The starting design is a nanobody that lies across a helix and the neighbouring loop of its target, a GIY-YIG nuclease family protein from unclassified Betaproteobacteria. All structures and effects described here come from computation, not experiment.

Target sequence: MLRGIVTARSLMSITSASIPFTESLIANAPQAPGVFALWAGGGIVYYGRAMTIRIALDEQLRARMLSGERVSGCSWEVAADPEQRQRELMFGYLAAHQRMPLWNDPQRLPTC

Starting nanobody: EVQLVESGGGLVQAGGSLRLSCVASGITLGDNIVAWYRQPPGNERDWVATIFERRTAYADSVKGRFTVSRDNAKNTLYLQMNSLEPEDTATYYCWDADGPIWGQGTLVTVSS

Co-folded model of the target and the binder:
């Protein structure tokens, strides 16, 4: 059986490459449940979950336009259990970086 | 009502051990990312340890000395702290990602 370099879907990363975070490009995002990542400064700054990825990305785009925080890219992954998949990604990030992504950090979460 | 309550803190001499507990009510810890953070006097909260399912991760400063575990039957998170050092002095907080929610903290003071 092949044991060498076989890239299975990683528990630690979203499988798609990031794309620019623009209204026109996120219009292509799936109308399906799953997870997404926001990128800034060359790294992931947020993992989110959604029942509809495209709707969630539209909401994130608007929120970042209002806050002025720059997001350079996004990526996504369709997942039947978005909550579980988000947990896997956040745990993997925490294990690798010794901190949560900047915008998942419980000490940075916005007040309601 | 969702609540996390830490206990087990106290004064201990360097080289000693303590076991912290965090009892959850109104939320089930079993499938979540749950974590210990600590806040040294005059500083921000720092990540200490996390458990997700059967996987654990630790900050470099505590690896080999601290062990996080969970008892799902008691809905309780534990932190076993061995070989304590004065720099471990802090208020220790339990955190659950699904709230997100913080406990109120338990003070650990390590004397030299």
């Amino acid at each position: 059986m092949l044991r060498g370099i076989v890239t299975a879907r990683s528990l630690m990363s979203i499988t798609s490459a990031s794309i620019p975070f623009t209204e026109s490009l996120i219009a292509n995002a799936p109308q399906a449940p799953g997870v997404f990542a926001l990128w800034a400064g060359g790294g992931i700054v947020y993992y989110g979950r959604a029942m509809t990825i495209r709707i969630a990305l539209d909401e994130q785009l608007r929120a970042r336009m209002l806050s002025g925080e720059r997001v350079s890219g996004c990526s996504w992954e369709v997942a039947a259990d978005p909550e579980q998949r988000q947990r896997e990604l956040m745990f993997g990030y925490l294990a690798a970086h010794q901190r949560m992504p900047l915008w998942n950090d419980p000490q940075r979460l916005p007040t309601c | 009502e969702v609540q996390l309550v830490e206990s087990g803190g106290g004064l201990v001499q360097a080289g000693g051990s303590l076991r912290l507990s965090c009892v959850a009510s109104g939320i089930t810890l079993g499938d979540n990312i749950v974590a210990w953070y600590r806040q040294p006097p005059g500083n921000e909260r720092d990540w200490v340890a996390t458990i997700f399912e059967r996987r654990t991760a630790y900050a470099d400063s505590v690896k080999g000395r601290f062990t996080v575990s969970r008892d799902n039957a008691k809905n309780t998170l534990y932190l076993q702290m061995n070989s304590l050092e004065p720099e471990d002095t802090a208020t220790y907080y339990c955190w659950d990602a699904d709230g997100p929610i913080w406990g109120q903290g338990t003070l650990v003071t390590v004397s030299s």

Numbering runs sequentially along each chain, without an antibody scheme. The binder's Ile33, Thr50, Phe52, Arg55 and Ala57 gather around Phe91 on the target helix. Nearby, target Arg87 forms hydrogen bonds with the binder's Asp31 and Asn32 and a salt bridge with its Asp98. The nanobody framework reaches Gln98, Pro106 and Gln107 in the target loop. Each trial mutates the parent sequence, meaning the best design so far.

Q: What does F52G, in CDR2, do?

A: It gives a large predicted loss. The binder's Phe52 rests against target Arg87, Glu88 and Phe91, and with glycine the model cannot place the nanobody reliably. Removing the side chain probably uncovers this stretch of helix and may also loosen CDR2.

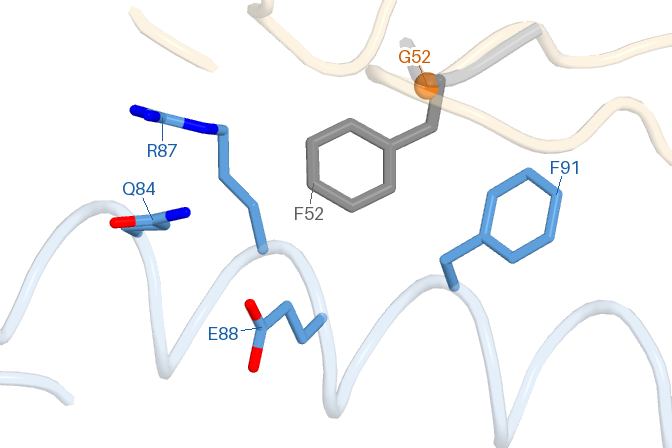
F52G beside target Gln84, Arg87, Glu88 and Phe91, with the old side chain gray, the new residue orange and the target residues blue. The close-ups each come from a single predicted structure, whose polar contacts are dashed; the text goes by what most predictions agree on, which may be fewer bonds.

Q: How does A57R, further along CDR2, fare?

A: It is predicted to be strongly deleterious. The binder's Ala57 sets its methyl group against target Phe91 and Ala95. No dependable arrangement emerges with arginine, which plausibly brings too much bulk and charge to this nonpolar spot.

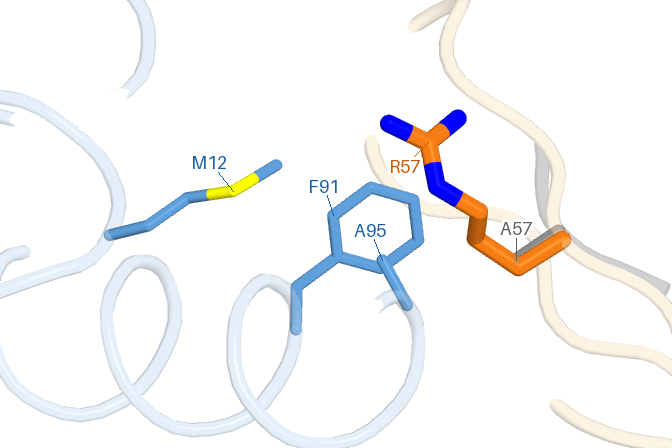
A57R with target Met12, Phe91 and Ala95.

Q: And A57K, at the same position?

A: This design is much less likely to bind, by the model. Its placement is uncertain, so we cannot say what replaces alanine's contacts with target Phe91 and Ala95. Lysine and arginine are both long and positive, which leaves size and charge as equally possible causes.

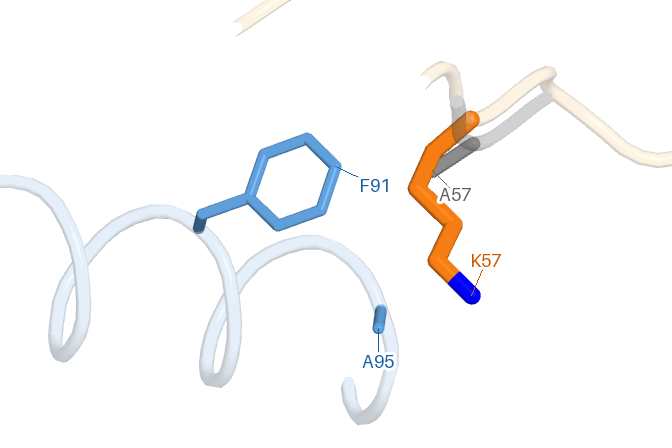
A57K with target Phe91 and Ala95.

Q: What happens with the pair R55Y/A57M?

A: The nanobody is predicted to bind far more weakly. Both original residues touch target Phe91, and the variant has no trustworthy modelled position. Tyrosine and methionine often suit an aromatic neighbour, so shape may be the difficulty, but neither mutation can be singled out.

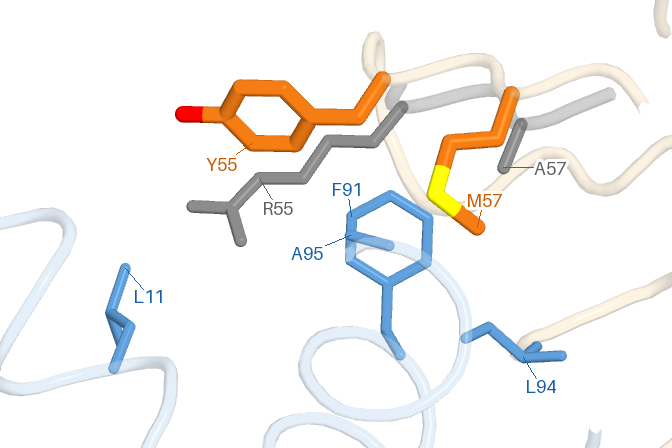
R55Y/A57M with target Leu11, Phe91, Leu94 and Ala95.

Q: What about F52Y/A57L/W95I/D98E, spanning CDR2 and CDR3?

A: The predicted loss is large. The mutations alter both the CDR2 contacts around target Phe91 and those of CDR3, where Trp95 lies against target Met100 and Pro106 and Asp98 pairs with target Arg87. The new contacts cannot be established. Crowding at binder position 57 would fit the earlier trials, though any of the four mutations could contribute.

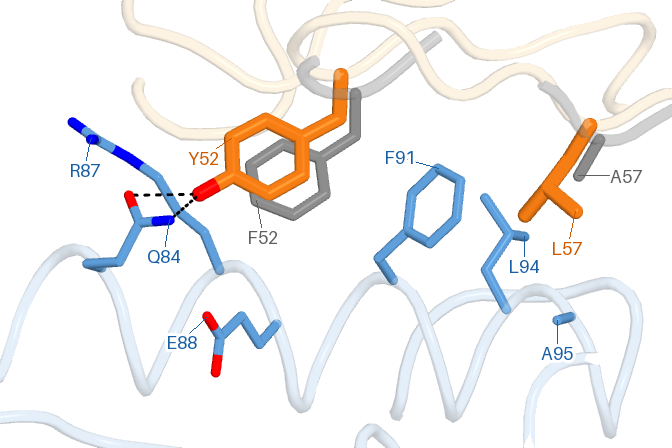
F52Y/A57L with target Arg87, Glu88, Phe91 and Ala95.

Q: What is the effect of D31E, in CDR1?

A: It is predicted to be neutral, and the parent sequence stays. Aspartate and glutamate both make a backbone hydrogen bond with target Arg87. The longer side chain preserves that bond and the negative charge, which may be why little changes.

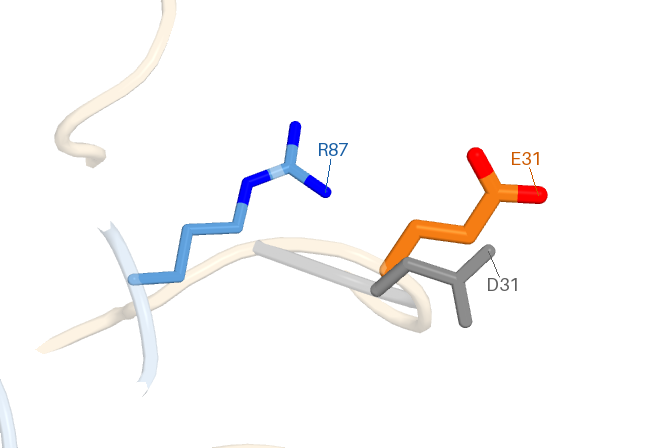
D31E with target Arg87.

Q: How does I33V/R55I/A57L/Y58K compare with the parent sequence?

A: It is predicted to bind more weakly. The binder's Ile33 nestles among target Arg87, Met90, Phe91 and Met100, and valine offers less to fill that space. Binder positions 55 and 57 border target Phe91, while Tyr58 only grazes target Gln98. The mutated complex is too uncertain to show which change matters.

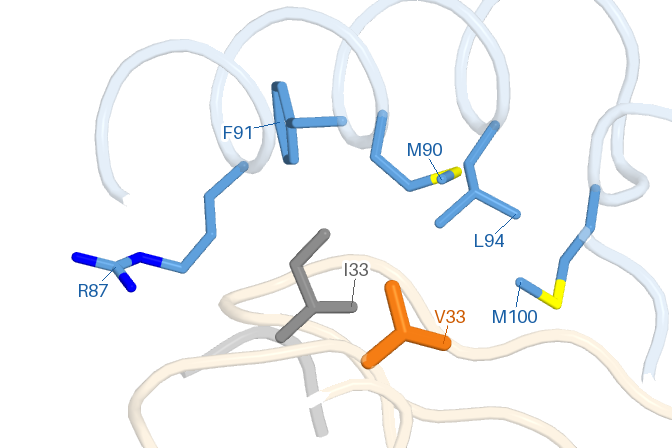
I33V with target Arg87, Met90, Phe91, Leu94 and Met100.

Q: What follows from D31H/N32H, in CDR1?

A: A predicted gain follows, and this becomes the parent sequence. Both original residues hydrogen-bond to target Arg87, whereas the histidines only brush it, with the binder's His31 also just reaching target Gln84. These lighter contacts do not explain the gain, and the credit belongs to the pair.

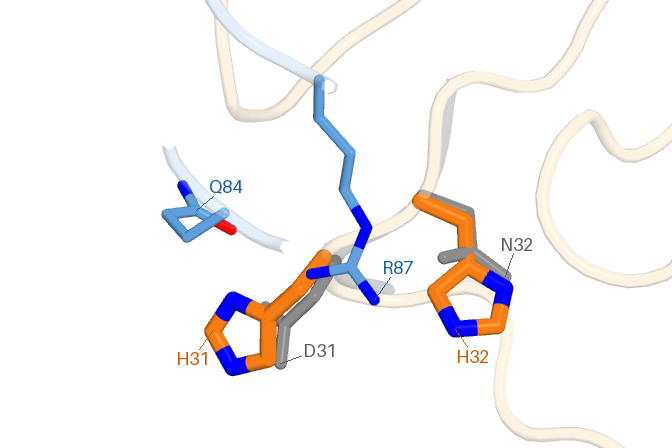
D31H/N32H with target Gln84 and Arg87.

Q: What does Y58E do in CDR2?

A: Predicted binding is about the same, so the mutation is not kept. In the parent sequence, the binder's Tyr58 now has a backbone hydrogen bond with target Gln98, while glutamate makes only marginal contact there. Neither the ring nor that bond appears essential.

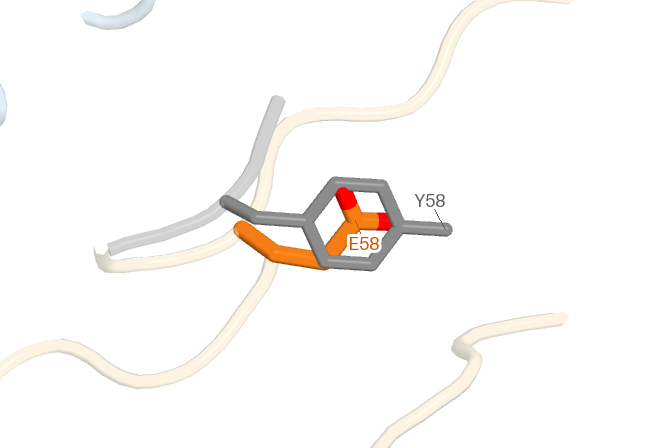
Y58E, with no target residue near enough to be drawn.

Q: Suppose CDR2 takes T50N/F52V/R55Y/Y58V together?

A: The model finds this nanobody much less likely to bind. The binder's Thr50 ordinarily meets target Phe91 and Leu94, and its Phe52 and Arg55 also lean on that ring, while its Tyr58 bonds to target Gln98. No convincing complex results. Reshaping so much of the surface around target Phe91 is a reasonable suspect.

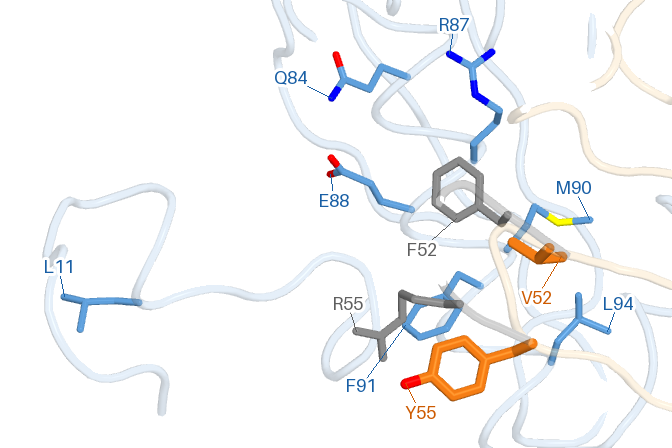
F52V/R55Y with target Arg87, Glu88, Met90, Phe91 and Leu94.

Q: What does R55V do by itself?

A: It is predicted to be strongly deleterious. The binder's Arg55 lies against target Phe91, and with valine the binding arrangement is unresolved. Arginine's long chain and flat tip can both cover an aromatic ring, and a short, branched residue probably cannot reproduce that fit.

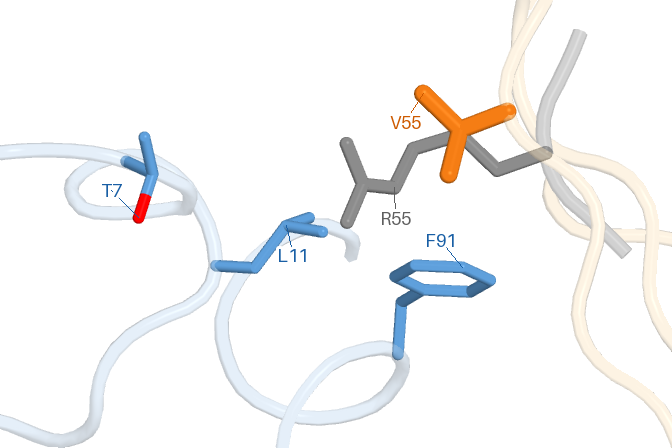
R55V with target Thr7, Leu11 and Phe91.

Q: How does A97F, in CDR3, fare?

A: The design is predicted to bind more tightly, and the mutation joins the parent sequence. Alanine scarcely reaches target Met90, but phenylalanine settles against target Met90, Met100 and Pro106. The ring appears to fill a hydrophobic patch between helix and loop. Elsewhere, the binder's Asp98 gains a salt bridge to target Arg49, while its Ile33 loses contact with target Met90 and its Trp95 with target Met100.

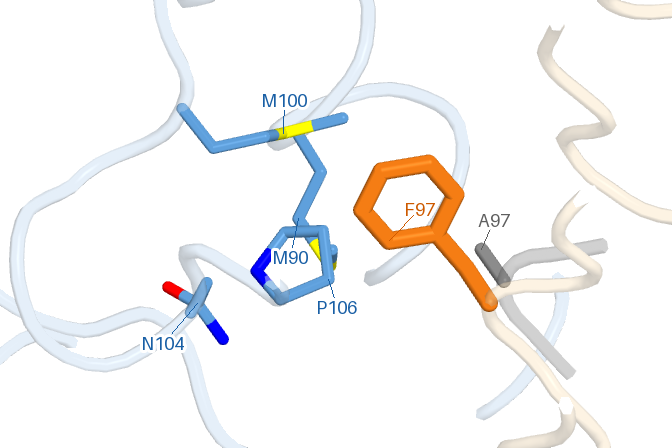
A97F with target Met90, Met100, Asn104 and Pro106.

Q: What comes of H32Y/Y58I/A59G/D98S?

A: The result is a large predicted loss. The binder's Asp98 forms salt bridges with target Arg49 and Arg87, despite the like charge of target Glu83 nearby, whereas serine holds no lasting contact. The new Tyr32 does lean on target Arg87, but Ile58 lacks the backbone bond to target Gln98, and binder position 59 remains peripheral. Losing the salt bridges is a plausible cause, although D98S is not tested alone.

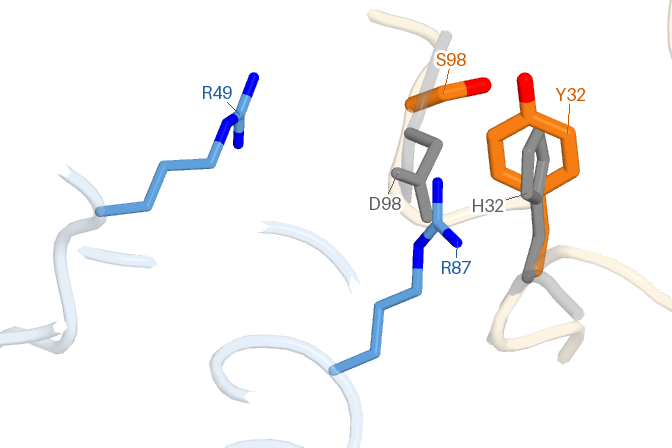
H32Y/D98S with target Arg49 and Arg87.

Q: And H31Y/I33D/T50E/F52S, across CDR1 and CDR2?

A: This variant is predicted to bind far more weakly. In the parent sequence, Ile33, Thr50 and Phe52 all touch target Phe91. Now the nanobody sits differently: its Glu50 and Ser52 have no stable partners, its Tyr31 grazes target Arg49, and its Asp33 pairs with that arginine close to the like-charged target Glu83. Charged and small polar residues probably suit the original hydrophobic site poorly, and the new salt bridge does not appear to compensate.

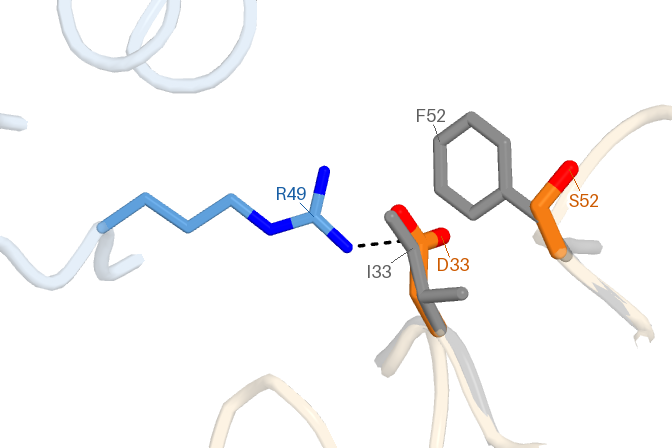
I33D/F52S with target Arg49, the old binder overlaid on the new pose.

Q: What does F52L do by itself?

A: It is predicted to be neutral, leaving the parent sequence unchanged. Leucine meets target Arg87, Glu88 and Phe91 just as phenylalanine does. Around it, the binder's Ile33 trades target Met100 for Met90 and its Ala57 gains target Ala95, while its Glu53 and Asp98 lose their links to target Gln84 and Arg49, respectively. Set beside F52G, this suggests that position 52 needs hydrophobic bulk but not necessarily a ring.

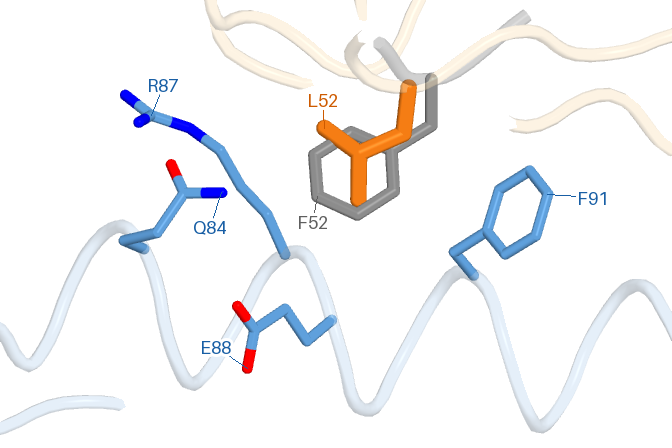
F52L with target Gln84, Arg87, Glu88 and Phe91.

Q: What happens with G30K/I33L/F52L/W95I?

A: The combination is predicted to be beneficial and becomes the parent sequence. The binder's Leu33 keeps target Arg87 and Phe91 and meets Met90 in place of Met100. Its Leu52 retains the helix contacts, its Ile95 still touches target Pro106, and position 30 has no persistent contact before or after.

The binder's His31 gains a backbone hydrogen bond with target Arg87, His32 settles against the same arginine, and Ala57 reaches target Ala95. Its Tyr58 loses the bond to target Gln98, and its Asp98 the bridge to target Arg49. A better overall fit along the helix may explain the gain, but no single mutation can claim it.

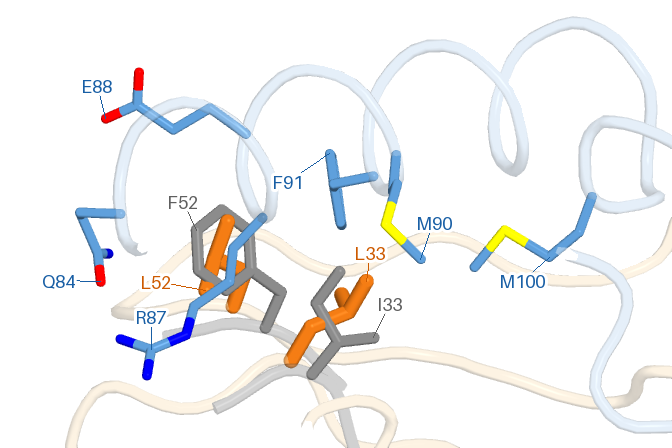
I33L/F52L with target Arg87, Glu88, Met90, Phe91 and Met100.

The best design overall carries G30K/D31H/N32H/I33L/F52L/W95I/A97F. It is predicted to bind far more tightly than the starting nanobody, and its interface is modelled with confidence.

Final sequence: EVQLVESGGGLVQAGGSLRLSCVASGITLKHHLVAWYRQPPGNERDWVATILERRTAYADSVKGRFTVSRDNAKNTLYLQMNSLEPEDTATYYCIDFDGPIWGQGTLVTVSS

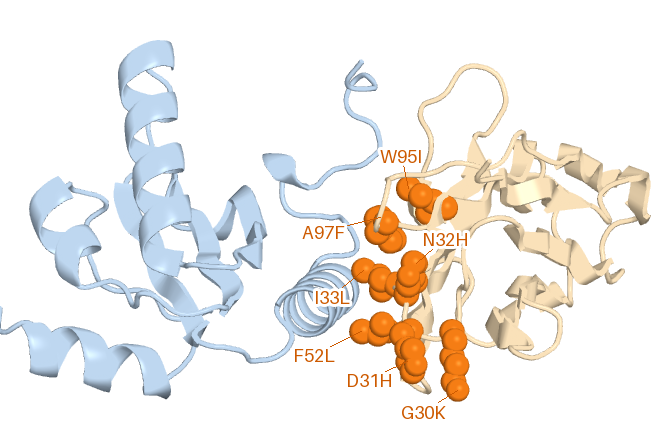
The whole final complex, with the target pale blue, the binder pale orange and the side chains that differ from the start as orange spheres.

The predictions favor a binder that closely surrounds target Phe91. That means isoleucine or leucine at binder position 33 and phenylalanine or leucine at 52, with Thr50, the long Arg55 and the small Ala57 retained. They also favor phenylalanine at binder position 97, against target Met90, Met100 and Pro106, beside a hydrophobic residue at 95.

Around target Arg87, the favored designs combine the binder's His31 and His32 with an acidic Asp98, whose additional bridge to target Arg49 seems dispensable. The binder's Arg45, Trp47, Asp60 and Trp102 hold the target loop, though no trial tests them, and its position 58 has some freedom. The predictions argue against long, positive side chains at binder position 57, glycine at 52 and valine at 55. With less certainty, because the mutations come in groups, they also discourage acids at 33 and 50 and removal of the charge at 98.